Mutating a nanobody against a Rotaria leucine-rich repeat protein

The target is the disease resistance R13L4/SHOC-2-like LRR domain-containing protein from Rotaria, possibly a single domain of it: MFNSNLNWDGIPTKIKRAIETSLEHLDEHKFILNDTNIEFIDDYCWDLITCHLKQLLYMNMAHNKLKNLPSHISNLIHLKTLNLTNNHLEKLPPAIISLSHLRILKLGHNHLCSLPRSFGSLKSLEILDLTGNDLHEDSLTNDFFQLSNIYWM

The starting nanobody, numbered sequentially along its chain, is: QVQLQESGGGLVQAGGSLRLSCAKSGRGYIIFSMGWFRQAPGKEREFVAAITWSSGNTNYADSVKGRFTILRDKGMNTAYLQMNSLEPEDTAVYYCAAILKNIANRSVGIFWGQGTQVTVSS

Predicted structure:
């Protein structure tokens, strides 16, 4: 349910519909915004998502043109699956390590050249897809070994 | 097919030494890093040592600093763990691990060996 102090004016229709769909099916705890060619989600839209959908377990924003993922993602503390496959991400926000319940992280076919420090602290990860990125030896620290529960595909 | 072949474990008296080896076989992967972890009965697997493949930079757990040395031979795709001044508390199954990059799809992942038993008697 939306706070009456927030308004929908100026929000891209695709994002509005994704939020409304999530609210209509709250028991599923899902946010779906894949294959929509979105290049940018502004801070206001992120505030709506993270404030009103705090119980999300699943977020799919695959097949878009996103260049960044802002620190707001850390507000989705229950998130178990995050799909960002086929975007234009160059970096991840350090805040992503706060997602302590994250089990599935799909980052394939982006432009990642590094991972945040302490990335190995994502102890709940079971699937991590880094296919088709630009990682090299210096992109990782030895804490990466702490991802001991990963099923590599 | 990537495999990590471990060797060098066994039984040794306290104060003794062992050298573990871990050889990566299989084509199509670049080694980013290799290391060892160990797991004693009833305990969680713990980090022992790691070496960055190109630079040779090393990291050690505090419990083994000054006693263990990790080395690599890039030509043989092999890492070694020289374990000196062994104590009964070092008794564990030692697992080799490697961070490998797949050349074809550029994914990066962690591969584990089968483990080798090290037993230090008092």
């Amino acid at each position: 349910m939306f706070n009456s102090n927030l308004n929908w004016d100026g929000i891209p229709t695709k994002i509005k519909r994704a939020i409304e769909t999530s609210l209509e099916h709250l028991d599923e705890h899902k946010f779906i915004l894949n294959d929509t060619n979105i290049e940018f989600i502004d801070d206001y839209c992120w505030d709506l998502i993270t404030c009103h959908l705090k119980q999300l377990l699943y977020m799919n924003m695959a097949h878009n043109k996103l260049k960044n993922l802002p620190s707001h993602i850390s507000n989705l503390i229950h998130l178990k699956t995050l799909n960002l496959t086929n975007n234009h991400l160059e970096k991840l926000p350090p805040a992503i390590i706060s997602l302590s319940h994250l089990r599935i992280l799909k980052l394939g076919h982006n432009h990642l050249c590094s991972l945040p420090r302490s990335f190995g602290s994502l102890k709940s990860l079971e699937i991590l897809d880094l296919t088709g990125n630009d990682l090299h030896e210096d992109s990782l620290t030895n804490d990466f070994f702490q991802l001991s529960n990963i099923y590599w595909m | 097919q990537v495999q990590l072949q471990e060797s060098g474990g066994g039984l040794v008296q306290a104060g003794g030494s062992l050298r573990l080896s871990c050889a990566k076989s299989g084509r199509g992967y670049i080694i980013f890093s290799m290391g060892w972890f160990r797991q004693a009965p009833g305990k969680e697997r713990e980090f022992v040592a790691a070496i960055t493949w190109s630079s040779g930079n090393t990291n050690y757990a505090d419990s083994v600093k000054g006693r263990f040395t990790i080395l690599r031979d890039k030509g043989m795709n092999t890492a070694y763990l020289q374990m000196n001044s062994l104590e009964p508390e070092d008794t564990a199954v030692y697992y080799c691990a490697a961070i490998l990059k797949n050349i074809a799809n550029r994914s990066v992942g962690i591969f584990w060996g089968q483990g080798t038993q090290v037993t230090v008697s008092s």

All structures and binding outcomes described here come from computation rather than measurement.

If we first introduce p.Lys101Ile and p.Asn105Thr, what we see is much looser predicted binding. Both lie in the binder's CDR3. Lys101 donates a hydrogen bond to the backbone of target Leu135, which the hydrocarbon side chain of isoleucine cannot do. Thr105 keeps the backbone bond to target Gly132 but gives up the packing of Asn105 against target Thr131. Binder Ser54 also loses its bonds to target Glu137, and new contacts with target Asn142 apparently fail to compensate. The starting design remains the parent sequence.

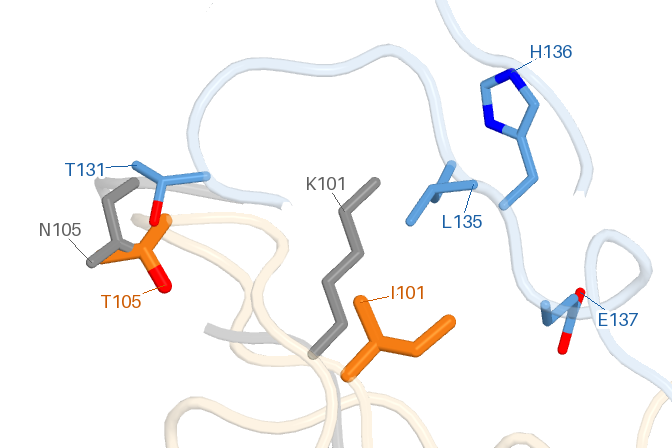
The p.Lys101Ile and p.Asn105Thr sites with target Thr131, Leu135, His136 and Glu137, showing old side chains in gray, new ones in orange and target residues in blue. Throughout, dashed lines are the polar contacts of just the one model drawn; some don't hold up in repeat predictions, and the text doesn't count them.

Here is what p.Phe32Tyr and p.Ser54Lys do to this binder: they sharply lower its predicted affinity. In the parent sequence, Phe32 of CDR1 rests against target Leu135, His136 and Glu137, while Ser54 of CDR2 hydrogen-bonds to that glutamate. Lysine might seem a natural partner for an acid, but the variant has no reliable modelled placement, so neither mutation can be singled out. Both are discarded.

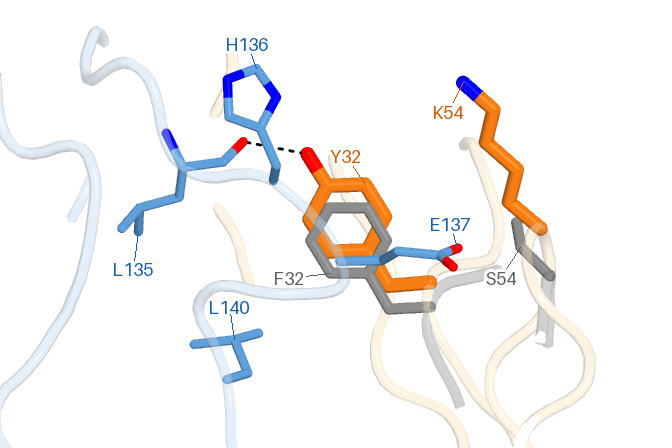
The p.Phe32Tyr and p.Ser54Lys sites with target Leu135, His136, Glu137 and Leu140.

Under p.Asn59Asp and p.Gly109Phe, the modelled interface becomes much weaker. Binder Asn59 in CDR2 and Gly109 in CDR3 only graze target Asn142 and Trp152, respectively. Asp59 now forms a hydrogen bond to the asparagine, and Phe109 lies against the tryptophan. These apparent gains do not explain the result, and the parent sequence stands.

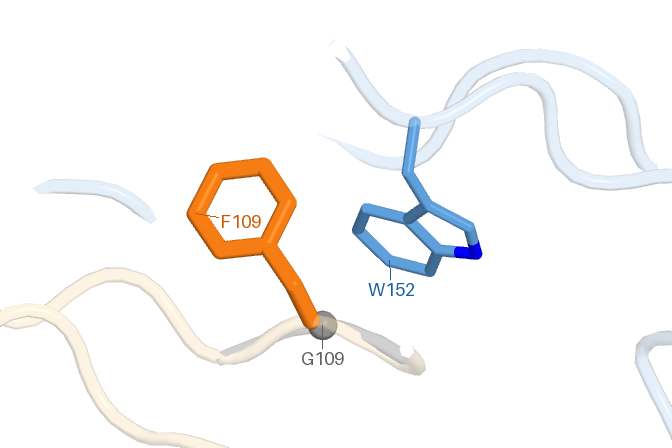
The p.Gly109Phe site with target Trp152.

The complex formed by the target and the binder bearing p.Ile99Leu and p.Arg106His is likely far looser than with the parent sequence. In CDR3, Ile99 sits against the target's helical Phe144 and Phe145. Binder Arg106 makes a salt bridge with target Asp134 and bonds to the backbone of target Gly132 and Asn133. Histidine is shorter and mostly uncharged, and leucine branches differently from isoleucine, so either could spoil the fit. The variant cannot be placed with confidence and is dropped.

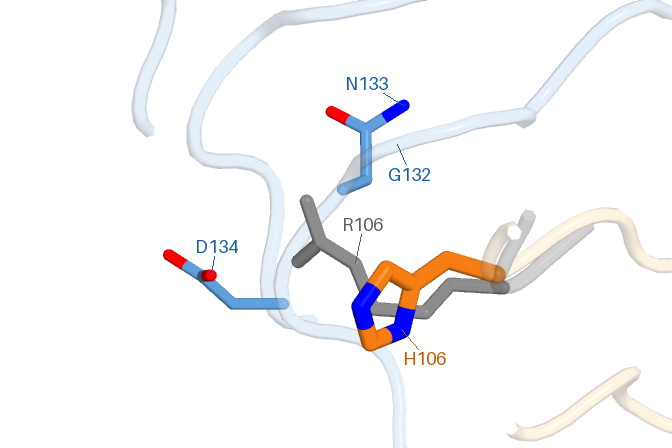
The p.Arg106His site with target Gly132, Asn133 and Asp134.

Carrying p.Phe32Leu and p.Gly109Pro, the nanobody is probably a much weaker binder than the parent sequence. Leucine removes the flat ring that meets target Leu135 through Glu137, while proline restricts a flexible CDR3 backbone near target Trp152. Either might be costly, but no dependable arrangement emerges to show which, and neither is kept.

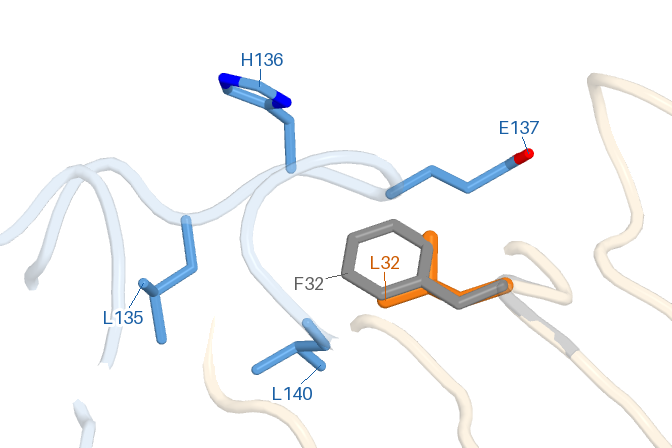
The p.Phe32Leu variant laid onto the parent sequence's pose, with target Leu135, His136, Glu137 and Leu140.

Predicted affinity following p.Ala50Gly and p.Asn59Leu turns out far lower. Both original CDR2 residues merely brush target Asn142, so their contacts offer little explanation. Glycine may loosen the binder's backbone, and leucine cannot hydrogen-bond to the target's amide, but the variant's position is too uncertain to check either idea. The parent sequence is unchanged.

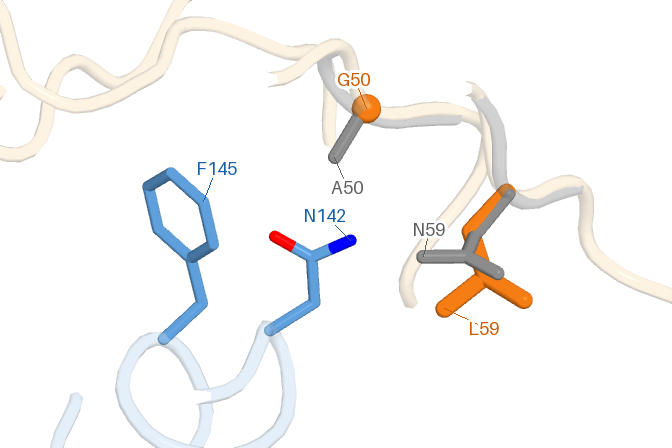
The p.Ala50Gly and p.Asn59Leu variant laid onto the parent sequence's pose, with target Asn142 and Phe145.

If we introduce p.Gly35Thr and p.Gly109Leu, we see much looser computed binding. Binder Gly35 in CDR1 has no lasting target contact, whereas Thr35 just reaches target Phe145. Binder residue 109 trades a glancing contact with target Trp152 for one with Met153. The whole nanobody shifts: its Phe37 and Ala97 leave target Phe145, which its Phe47 now meets, and its Asn105 stops packing on target Thr131. The added bulk may displace the binder from a better seat. This pair is set aside.

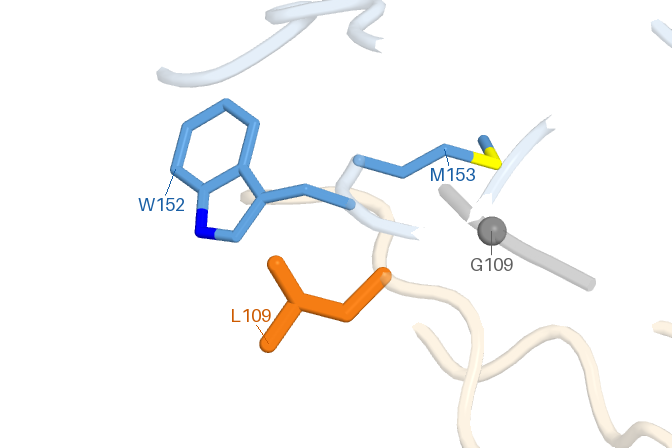
The p.Gly109Leu site with target Trp152 and Met153.

The mutations p.Phe32Leu and p.Arg106Gly greatly lower the predicted affinity. Together they remove the binder's ring against target Leu135 through Glu137 and the charged side chain that pairs with target Asp134. No convincing complex is modelled, and the variant is dropped. Leu32 has now fared poorly with two different partners, which is suggestive but does not isolate its effect.

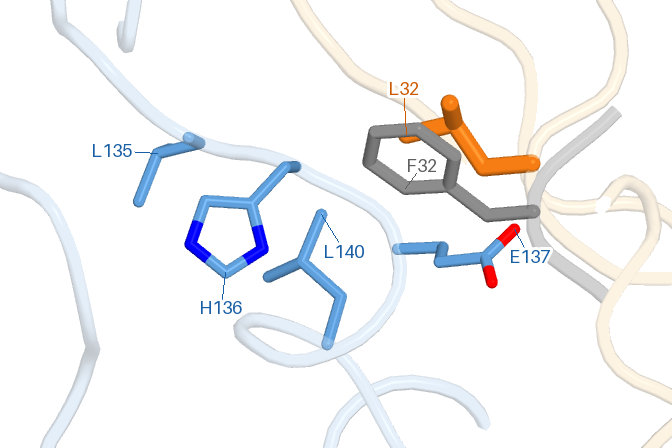
The p.Phe32Leu site with target Leu135, His136, Glu137 and Leu140.

Under p.Ala98Gly and p.Ser107Ile, the interface is expected to become much weaker. In the parent sequence's CDR3, Ala98 lightly touches target Phe145 and Ser107 lies against target Thr131. A branched isoleucine could crowd that target loop, and glycine could make the base of CDR3 floppier. Without a trustworthy pose these remain guesses, and both mutations are left behind.

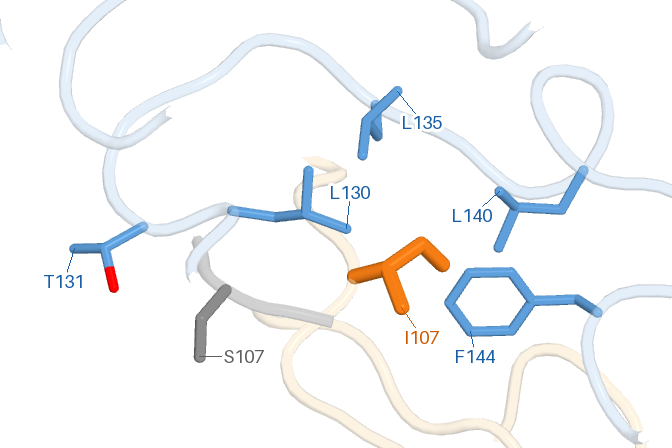
The p.Ser107Ile variant laid onto the parent sequence's pose, with target Leu130, Thr131, Leu135, Leu140 and Phe144.

The complex with the binder bearing p.Ser54Asp and p.Gly109Arg is likely tighter than with the parent sequence. Arg109 lies against target Trp152, where glycine hardly reached, and arginine's flat, charged tip suits an aromatic face. Yet Phe109 also packed there in a poorly rated variant, so packing alone is no guarantee. Asp54 keeps the backbone bond to target Glu137 but replaces serine's side-chain bond with a nearby negative charge. Binder Trp53 and Ser55 gain hydrogen bonds to the same glutamate, perhaps outweighing the repulsion. The credit cannot be divided, and both mutations enter the parent sequence.

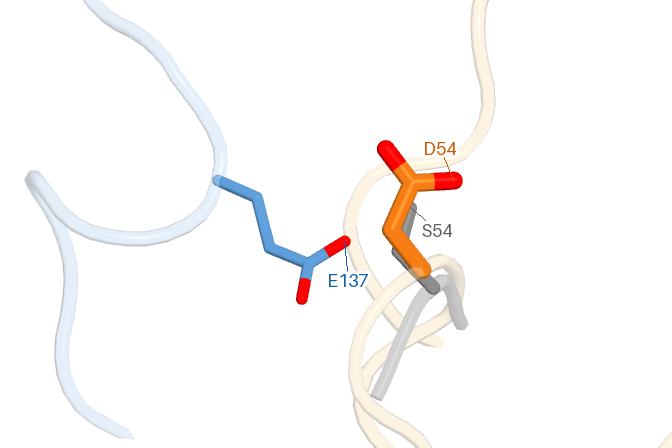
The p.Ser54Asp site with target Glu137.

Carrying p.Trp53His and p.Val108Glu, the nanobody probably binds far more weakly than the new parent sequence. Trp53 in CDR2 bonds to target Glu137 through its backbone, which histidine could in principle also do. Val108 in CDR3 nestles against target Leu135 and Phe144, an oily setting ill suited to a carboxylate. That mismatch is a plausible cause, although the variant finds no clear binding position. It is not kept.

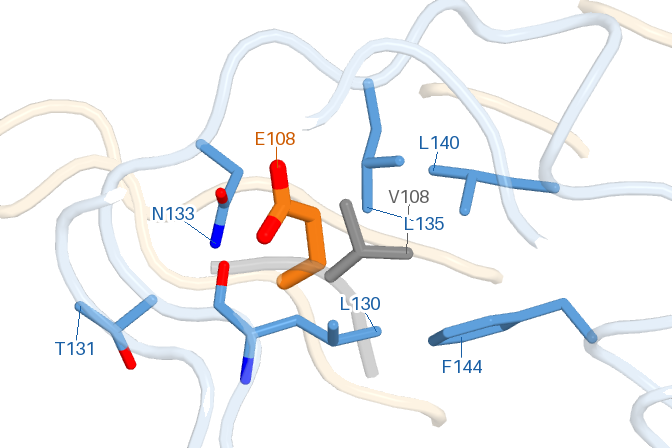
The p.Val108Glu site with target Leu130, Thr131, Asn133, Leu135, Leu140 and Phe144.

Computed affinity following p.Asp54Asn and p.Ile99Trp turns out much lower. Asparagine removes the binder's negative charge beside target Glu137, which looks harmless, while tryptophan puts a large double ring where isoleucine fits against target Phe144 and Phe145. Crowding is a reasonable suspicion, but the model gives no firm placement to confirm it. The parent sequence retains Asp54 and Ile99.

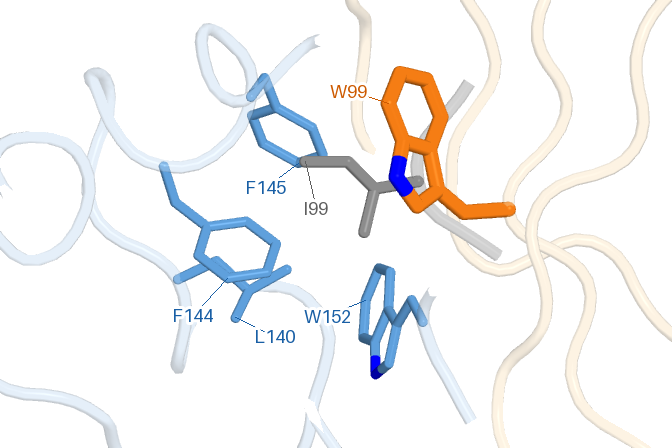
The p.Ile99Trp site with target Leu140, Phe144, Phe145 and Trp152.

If we introduce p.Ser33Thr and p.Ser107Gly, what we see is tighter predicted binding. In CDR1, Thr33 rests on target Phe145 as serine did, with an extra methyl group to offer the ring. Gly107 only skims target Leu130 and Thr131, and binder Ile110 loses a backbone bond to target Trp152. The contacts alone do not account for the gain, though glycine may let CDR3 settle more comfortably. Both mutations join the parent sequence.

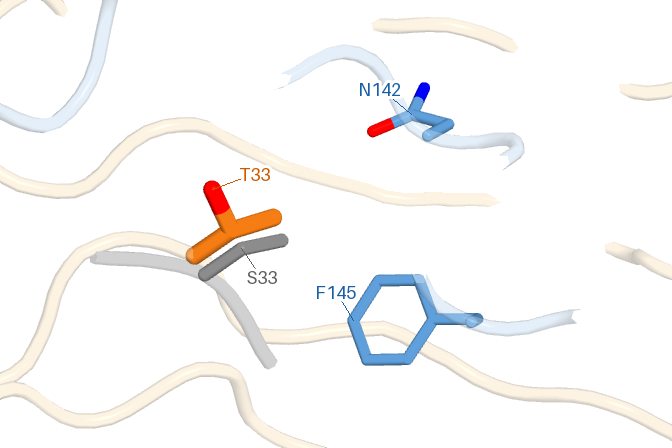
The p.Ser33Thr site with target Asn142 and Phe145.

Here is the effect of p.Phe32Trp and p.Ile99Val: predicted affinity falls steeply. Tryptophan enlarges the binder's ring against target Leu135 through Glu137, while valine shortens an isoleucine that now reaches target Leu140 as well as Phe144 and Phe145. One may overfill its space and the other leave a gap. The modelled placement is unreliable, and the parent sequence stays as it is.

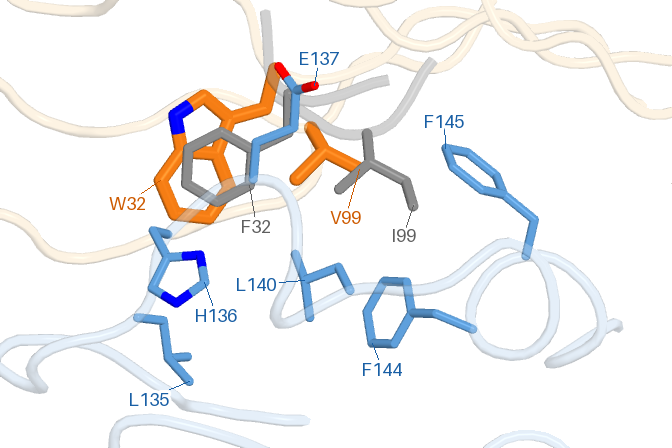
The p.Phe32Trp and p.Ile99Val sites with target Leu135, His136, Glu137, Leu140, Phe144 and Phe145.

Under p.Thr33Met and p.Ser55Arg, the modelled interface becomes stronger. The long, flexible Met33 keeps threonine's contact with target Phe145 and extends to target Thr141 and Asn142. In CDR2, Arg55 gives up serine's side-chain bond to target Glu137 but retains the backbone bond, and it packs against target Asp138 and forms a salt bridge with it. Broader packing and charge pairing could each contribute, and both mutations are carried forward.

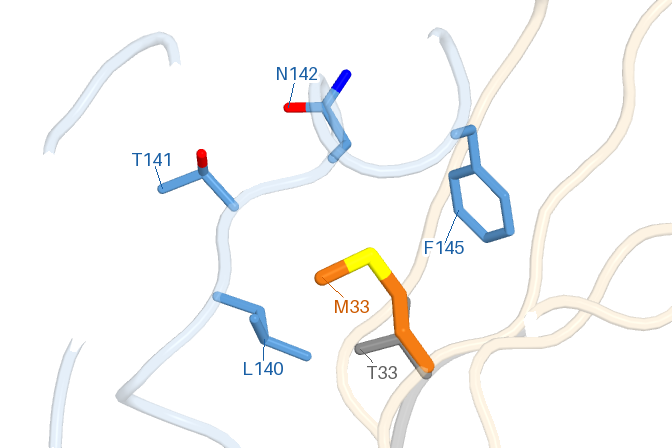
The p.Thr33Met site with target Leu140, Thr141, Asn142 and Phe145.

This step yields the best design, which carries p.Ser33Met, p.Ser54Asp, p.Ser55Arg, p.Ser107Gly and p.Gly109Arg. It has a confidently modelled interface and is predicted to bind far better than the starting nanobody. Its sequence is: QVQLQESGGGLVQAGGSLRLSCAKSGRGYIIFMMGWFRQAPGKEREFVAAITWDRGNTNYADSVKGRFTILRDKGMNTAYLQMNSLEPEDTAVYYCAAILKNIANRGVRIFWGQGTQVTVSS

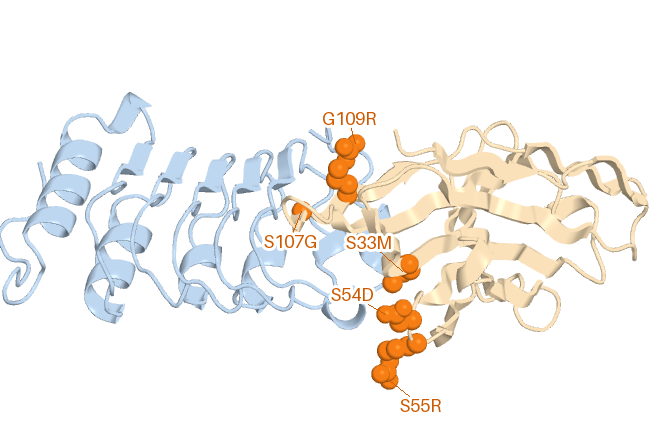
The whole final complex, with the target in pale blue, the binder in pale orange and side chains that differ from the start as orange spheres.

For this target, the predictions favor a well-fitted nonpolar surface over its Phe144 and Phe145, supplied by binder Met33, Phe37, Ala97, Ile99, Val108 and Ile110, with binder Phe32 covering target Leu135 through Glu137. Around that core they favor polar partners: binder Lys101, Asn105 and Arg106 for the backbone of the target loop from Gly132 to Leu135, and CDR2 residues 52 to 55 for hydrogen bonds to target Glu137. Arginines at binder positions 106 and 55 pair with target Asp134 and Asp138, another at 109 lies on target Trp152, and the preferred design keeps position 107 small.

The predictions argue against resizing binder Phe32 or Ile99, replacing Lys101 or Arg106, placing a charge at Val108, or adding bulk at Gly35. Because every step changes two residues, these preferences are inferences from pairs rather than verdicts on single mutations.